# Designing a minibinder against a Nitrospinaceae helix-turn-helix protein

The target was a putative helix-turn-helix motif protein from Nitrospinaceae, possibly a single domain of it.

Target sequence: MIEKIGNDIPGHEDSNQPKSVGGRLRYWRKLSSLRLVDLAATINVSQGSLSDLENDKSLPSATTLTGLCRKTDVNICWLLTGEGDMIKEKDAVDKDVSAFKEVVRLMSDNDFKRTVHRLVKIFERGTPTQKAQIKGFMAGVETD

Starting binder, 93 residues: SEEEEEQMEKDQLEILIKKLNQKLKKLQEAIIEAVVFGGDFSEVEKEFKKARRVKRRLIRLAKKHGIKDELADELIEIYEKLEKLKDELKAEQ

Co-folded model of the target and the binder:
């Protein structure tokens, strides 16, 4: 009669391992520290519709998927299938790091900053002759 | 389970790395605007506050779980270099 409480770890059944589209959506949302109301507003769906989706009471509409795709970093393929990375464009961060390093290098160069600021001022306030002189000098330097 | 906890830690790290990357893009844009086009630093300071919150969360997560991640370390270093640059630019005004 007594249902066995096996030696299995009951917490394993209570884990946040997402097995469904709704489960994965709630998992990603919670880890991203997004309230249900805020996500619903971001993707332009009702809070009730989003809640139903997260609780597996409905399937995601094309409108909902489009909003998630355009307005959030969740990987739609992962959301729908559980396969692949949870966050889209994960590898793009390496490329951005390289770009950040270059901007830091240039903006740490006082000669570069001073020269760019002067160039901007000439094009904001200068005469057509002054602009032409700068363009000509720069073209001459580049052709060498 | 131990596998589930490790996966959650990796997922949290990925989310924070992506968030910091996004904040650094906004911050970089604000700095470039201030330097190139001559603006005040209010937008730069606003973007630093947002990025700092994410950076602190990332550092806390890494320390709590003993995680070392090269990409996270590089983004934190970039944040710190941009902060030094911001302080230098303010001192020039």
């Amino acid at each position: 009669m007594i249902e066995k409480i096996g030696n299995d770890i009951p917490g394993h059944e209570d884990s946040n391992q997402p097995k469904s589209v709704g489960g994965r959506l709630r998992y990603w949302r919670k880890l991203s520290s997004l309230r249900l109301v805020d996500l619903a507003a971001t993707i332009n769906v009702s809070q009730g519709s989003l809640s139903d989706l997260e609780n597996d009471k409905s399937l995601p509409s094309a409108t909902t998927l489009t909003g998630l795709c355009r307005k959030t970093d969740v990987n739609i393929c992962w959301l729908l299938t559980g396969e692949g990375d949870m966050i889209k464009e994960k590898d793009a961060v390496d490329k951005d790091v390289s770009a950040f390093k270059e901007v830091v290098r240039l903006m740490s160069d006082n000669d570069f900053k001073r020269t760019v600021h002067r160039l901007v001022k000439i094009f904001e306030r200068g005469t057509p002759t002054q602009k032409a002189q700068i363009k000509g000098f720069m073209a001459g330097v580049e052709t060498d | 389970s131990e596998e589930e906890e490790e996966q959650m830690e990796k997922d949290q790290l990925e989310i924070l790395i992506k968030k910091l990357n996004q904040k650094l893009k906004k911050l970089q844009e604000a700095i470039i605007e201030a330097v190139v086009f001559g603006g005040d630093f209010s937008e730069v300071e606003k973007e630093f506050k947002k990025a700092r919150r994410v950076k602190r969360r990332l550092i806390r997560l890494a320390k709590k779980h003993g995680i070392k991640d090269e990409l996270a370390d590089e983004l934190i270093e970039i944040y710190e270099k941009l902060e030094k640059l911001k302080d230098e630019l303010k001192a020039e005004q």

The site ran from the target's Y27 and L31, across a loop carrying M86 and I87, and along a helical surface where V93, V97, F100, V104 and M107 lay among charged residues. The binder met it mainly with helices 1 and 3.

All structures and binding changes here were computed by a model, and none was measured.

## 1. Positions 36 and 71

The first candidate combined V to F at position 36 (helix 1) with L to Q at position 71 (helix 3). V36 had touched the target's V116, and L71 its V93 and D94. The pair was predicted to stabilize binding and became the working design.

F36 reached the target's M107 and K113 as well as V116. Q71 kept V93 and hydrogen-bonded to D94 and the K90 backbone. Broader packing or better polar pairing could explain the gain.

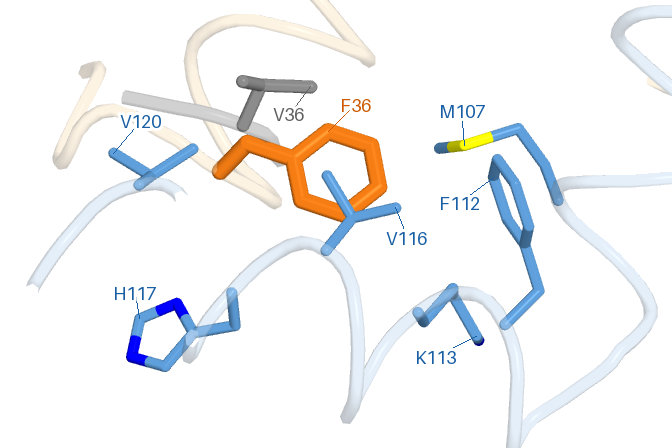
V to F at position 36 near target M107, K113 and V116, with the old side chain gray, the new orange and target residues blue. Each close-up shows one of several predicted models, with close polar atoms joined by dashes; the discussion ignores those that don't recur across predictions.

## 2. Positions 4 and 18

Helix 1 received E to N at position 4 and K to W at position 18. E4 had contacted the target's N16, while K18 lay against I87 and V93 and hydrogen-bonded to the K88 and E89 backbone. The result was a predicted equivalent of the working design, which stayed unchanged.

N4 bonded to the target's S15 backbone, and W18 rested on D73 and I87. New packing may have offset the lost hydrogen bonds.

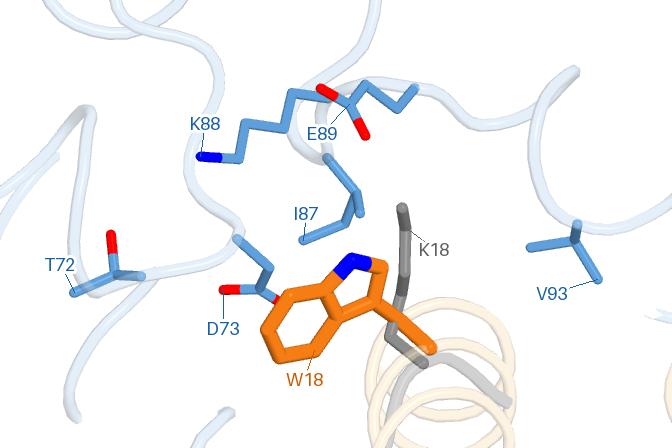
K to W at position 18 near target D73, I87, K88 and E89.

## 3. Position 55

K to R at position 55 altered a helix 2 residue with no lasting target contact. Predicted binding held steady, and the replacement was not kept. Arginine preserved the charge and likewise made no steady contact.

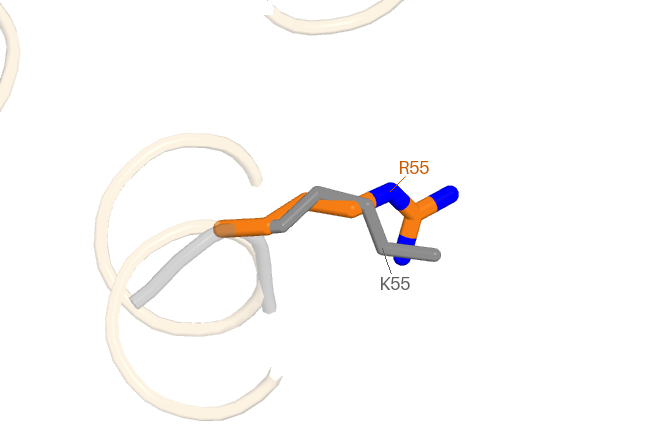
K to R at position 55, with no target residue close enough to draw.

## 4. Positions 7, 17 and 85

This candidate carried Q to I at position 7, I to M at position 17 and L to Q at position 85. The old residues had grazed the target's Y27, touched V93 and touched M107, respectively. The set reduced predicted affinity and was dropped.

I7 still only grazed Y27, M17 lost V93, and Q85 put a polar amide against M107. Poorer hydrophobic packing at 17 or 85 was a plausible cause.

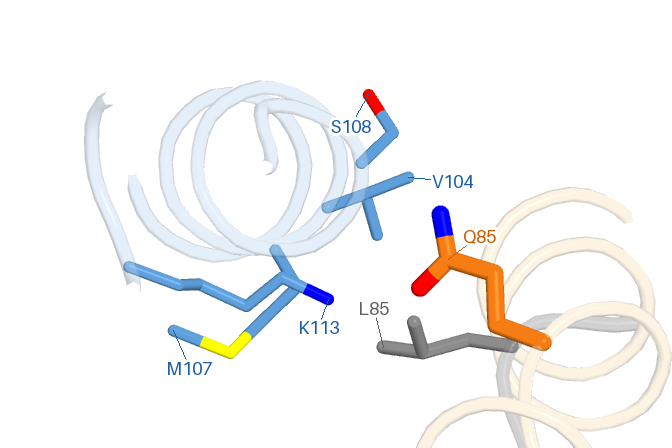
L to Q at position 85 near target V104 and M107.

## 5. Position 87

D to N at position 87 removed a charge from a helix 3 residue lacking steady target contact. It was computed to be neutral for binding and was not retained. Asparagine found no partner either, which probably explained the indifference.

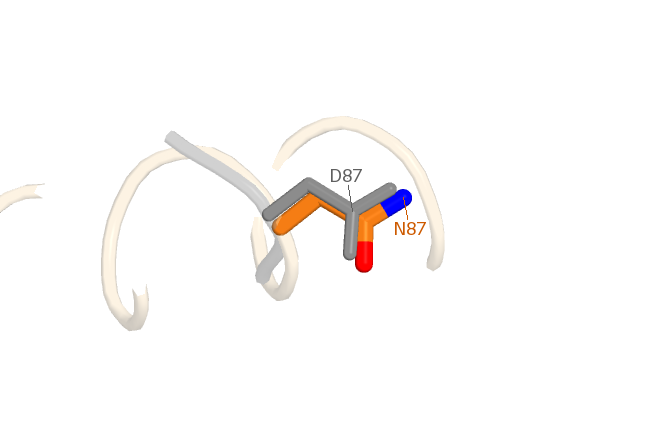
D to N at position 87, with no target residue close enough to draw.

## 6. Position 75

L to I at position 75 changed a helix 3 residue nestled against the target's V97 and F100. It yielded a much looser predicted binder and was discarded.

The binder sat differently, with I75 only brushing the target's V93. Isoleucine is as hydrophobic as leucine but branches nearer the backbone, so shape was the likely problem.

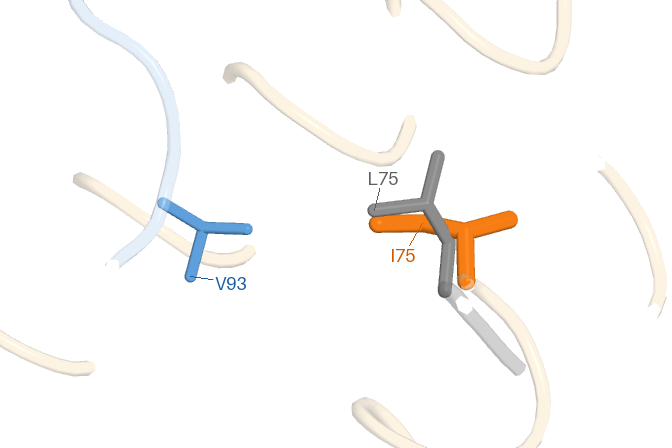
L to I at position 75 near target V93, with the two binders superimposed.

## 7. Positions 3, 25 and 57

The replacements were E to I at position 3, K to E at position 25 and R to Y at position 57. E3 had no steady contact, K25 touched the target's F100 and formed a salt bridge with D96, and R57 skimmed S33. Predicted binding declined sharply, so the working design stood.

I3 and Y57 made no lasting contacts, while E25 kept F100 but faced D96 with a like charge. Repulsion was the leading suspect, though it was not tested alone.

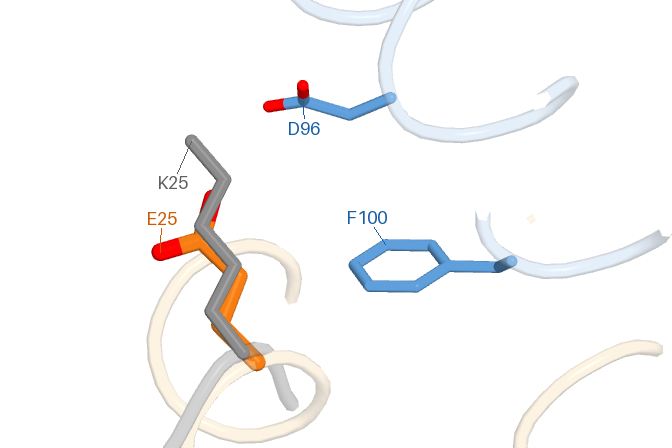
K to E at position 25 near target D96 and F100.

## 8. Position 22

Q to K at position 22 changed a helix 1 residue without a steady target partner. It enhanced predicted affinity and joined the working design.

K22 formed a salt bridge with the target's D73. Its length and positive charge apparently let it engage an acid that glutamine had left unused.

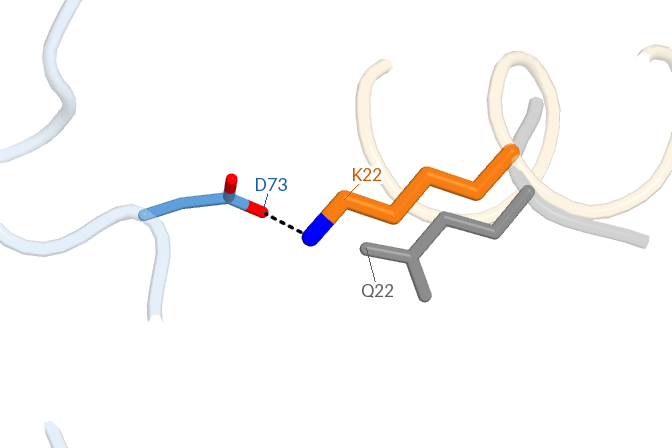
Q to K at position 22 near target D73.

## 9. Position 36

F to E at position 36 replaced the ring lying across the target's M107, K113, V116 and H117. It was predicted to destabilize binding and was set aside.

E36 held no steady contact, even with the target's K113 nearby. This patch seemed to reward nonpolar surface over a possible charge pair.

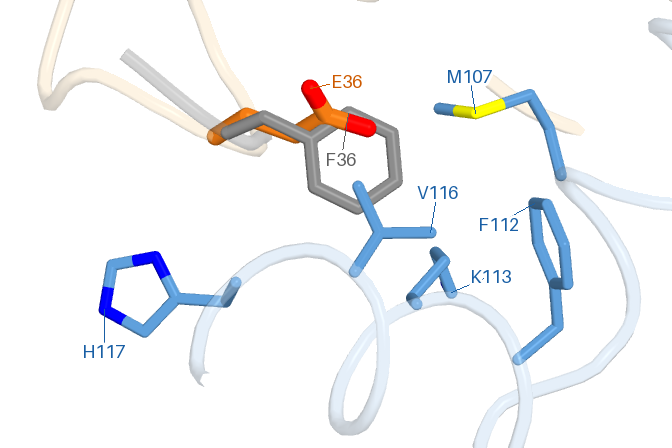
F to E at position 36 near target M107, K113, V116 and H117.

## 10. Positions 14, 18 and 28

Helix 1 took E to A at position 14, K to V at position 18 and Q to L at position 28. E14 had touched the target's K90, K18 its D73, V93 and residues 87 to 89, and Q28 its F100 and V103. The candidate was predicted to bind about as tightly as the working design and was not adopted.

A14 kept the target's K90, V18 touched I87 and K90, and L28 retained only V103. New contacts elsewhere, including binder N21 with target F100, may have balanced the losses.

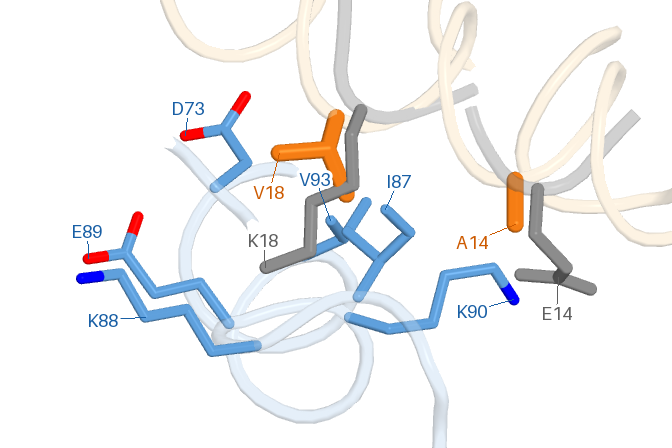
K to V at position 18 and E to A at position 14 near target I87 and K90.

## 11. Position 74

E to R at position 74 reversed a helix 3 charge. E74 had rested on the target's V97 and formed a salt bridge with K101. Predicted binding fell steeply, and glutamate stayed.

The model could not place this binder reliably. Setting a positive charge opposite the target's K101 probably turned attraction into repulsion.

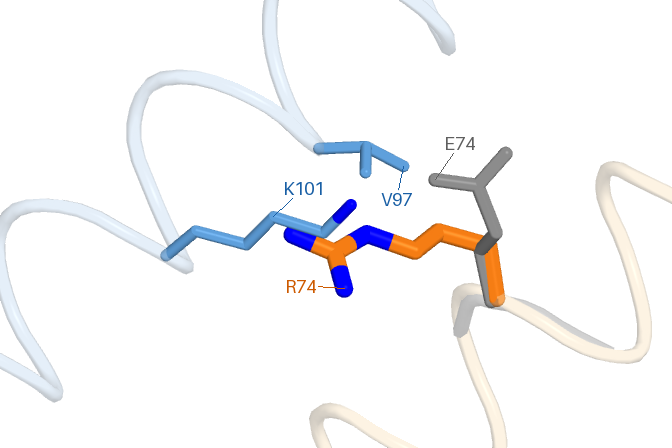
E to R at position 74 near target V97 and K101, with the two designs superimposed.

## 12. Positions 21 and 36

This candidate paired N to R at position 21 with F to R at position 36. N21 had hydrogen-bonded to the target's D96, and F36 had covered the patch around V116. The pair greatly reduced predicted affinity and was rejected.

No dependable arrangement emerged to explain why. R21 might have been too bulky, or R36 repelled by the target's K113.

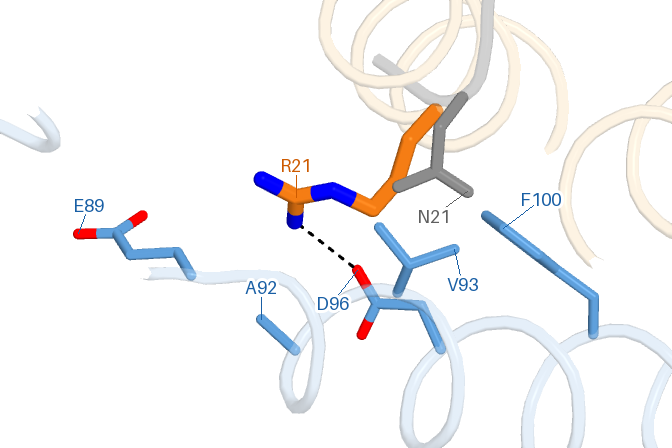
N to R at position 21 near target V93, D96 and F100.

## 13. Positions 14, 36 and 85

Here E to K at position 14 accompanied F to Y at position 36 and L to R at position 85. E14 had touched the target's K90, F36 the V116 patch, and L85 M107. The combination was computed to be strongly destabilizing for binding and was not kept.

K14 formed a salt bridge with the target's D85, while Y36 and R85 bonded to the backbone of L106 and M107, respectively. However, Y36 lost the M107 and H117 contacts, and binder K22 lost its bridge to D73. The new polar bonds apparently could not compensate.

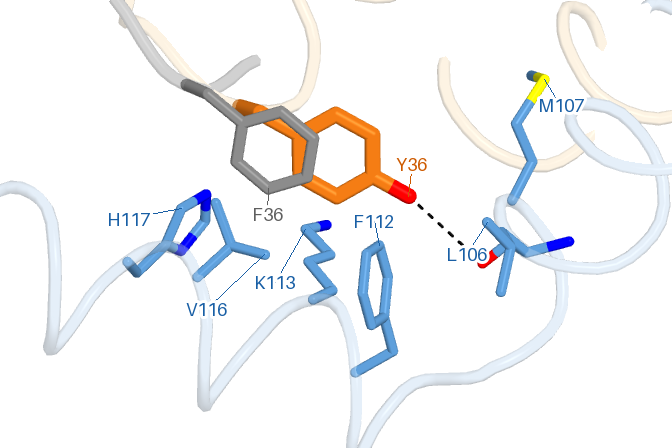
F to Y at position 36 near target L106, F112, K113 and V116.

## 14. Position 21

N to K at position 21 replaced the helix 1 amide hydrogen-bonded to the target's D96. It gave a far looser predicted binder, and asparagine remained.

K21 gained a salt bridge with D96 and touched F100, but binder I17 and K18 both lost the target's V93. A long side chain may have disturbed the neighboring fit, which would also be consistent with the arginine candidate.

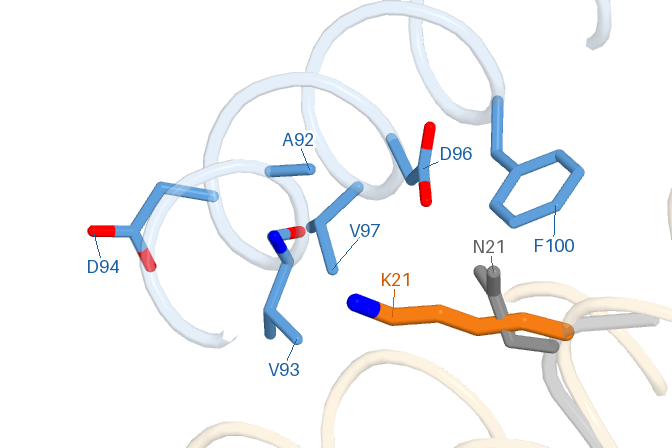
N to K at position 21 near target V93, D96 and F100.

## 15. Positions 4 and 81

E to D at position 4 came with K to E at position 81. E4 had hydrogen-bonded to the target's Q17, and K81 had leaned on V104. Predicted binding stayed about level, and neither replacement was carried forward.

D4 bonded to the target's S15 and N16 instead, and E81 still touched V104. Position 81 probably packed through its carbon chain, whichever charge it carried.

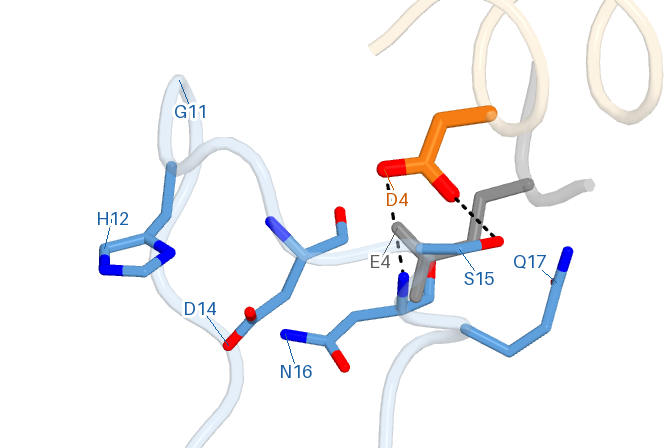
E to D at position 4 near target S15, N16 and Q17.

## 16. Positions 36, 71 and 78

This candidate introduced F to H at position 36, Q to M at position 71 and I to R at position 78. F36 had covered the target's V116 patch, Q71 had bonded to K90 and D94, and I78 had touched V97 and F100. Predicted affinity dropped greatly, and the set was discarded.

The binder's placement was too uncertain to read contacts. Methionine could not reproduce glutamine's hydrogen bonds, and the other replacements made hydrophobic positions polar, so any of them might have contributed.

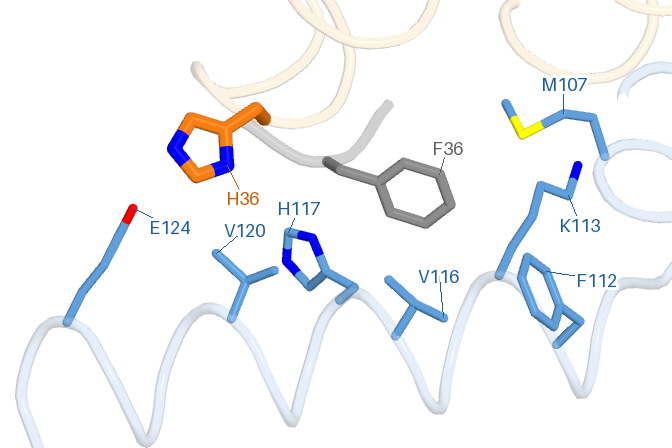
F to H at position 36 near target M107, K113 and V116, with the two designs superimposed.

## 17. Positions 14, 29 and 35

Helix 1 received E to A at position 14, E to A at position 29 and V to T at position 35. E14 had touched the target's K90, E29 nothing consistently, and V35 both M107 and K113. The set was predicted to stabilize binding and became the working design.

A14 touched the target's I87, A29 remained unpartnered, and T35 kept only M107. These contacts did not explain the gain, although alanine's preference for helices may have helped.

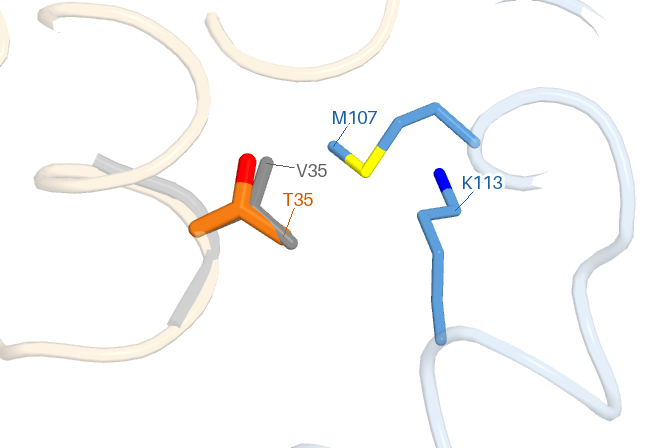
V to T at position 35 near target M107 and K113.

## What the predictions favored

Candidate 17 was the best overall, carrying A14, K22, A29, T35, F36 and Q71. Its modelled interface was confident and its predicted binding far better than the start's.

Final sequence: SEEEEEQMEKDQLAILIKKLNKKLKKLQAAIIEATFFGGDFSEVEKEFKKARRVKRRLIRLAKKHGIKDEQADELIEIYEKLEKLKDELKAEQ

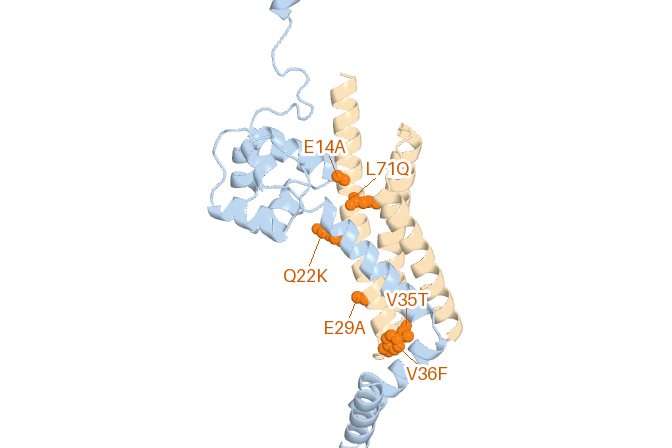
The final complex, with the target pale blue, the binder pale orange and side chains differing from the start as orange spheres.

The predictions favored hydrophobic side chains along the target's helical surface: leucine at binder position 75 against V93 and V97, and phenylalanine at 36 across M107, K113, V116 and H117. Binder I78 and L85 extended this packing, though neither was varied alone. Binder D11 and I15, never varied, contacted the target's region around Y27, L31 and M86.

Around that packing, the favored pairings were binder K22 with target D73, E74 with K101, and a compact N21 with D96. Binder K25 with D96 and Q71 with D94 also fitted, on evidence from combined replacements. Binder positions 4, 18, 55, 81 and 87 appeared tolerant.

The predictions disfavored isoleucine at 75, glutamate at 36, positive charge at 74 and long basic side chains at 21, where even a new salt bridge accompanied a much poorer result.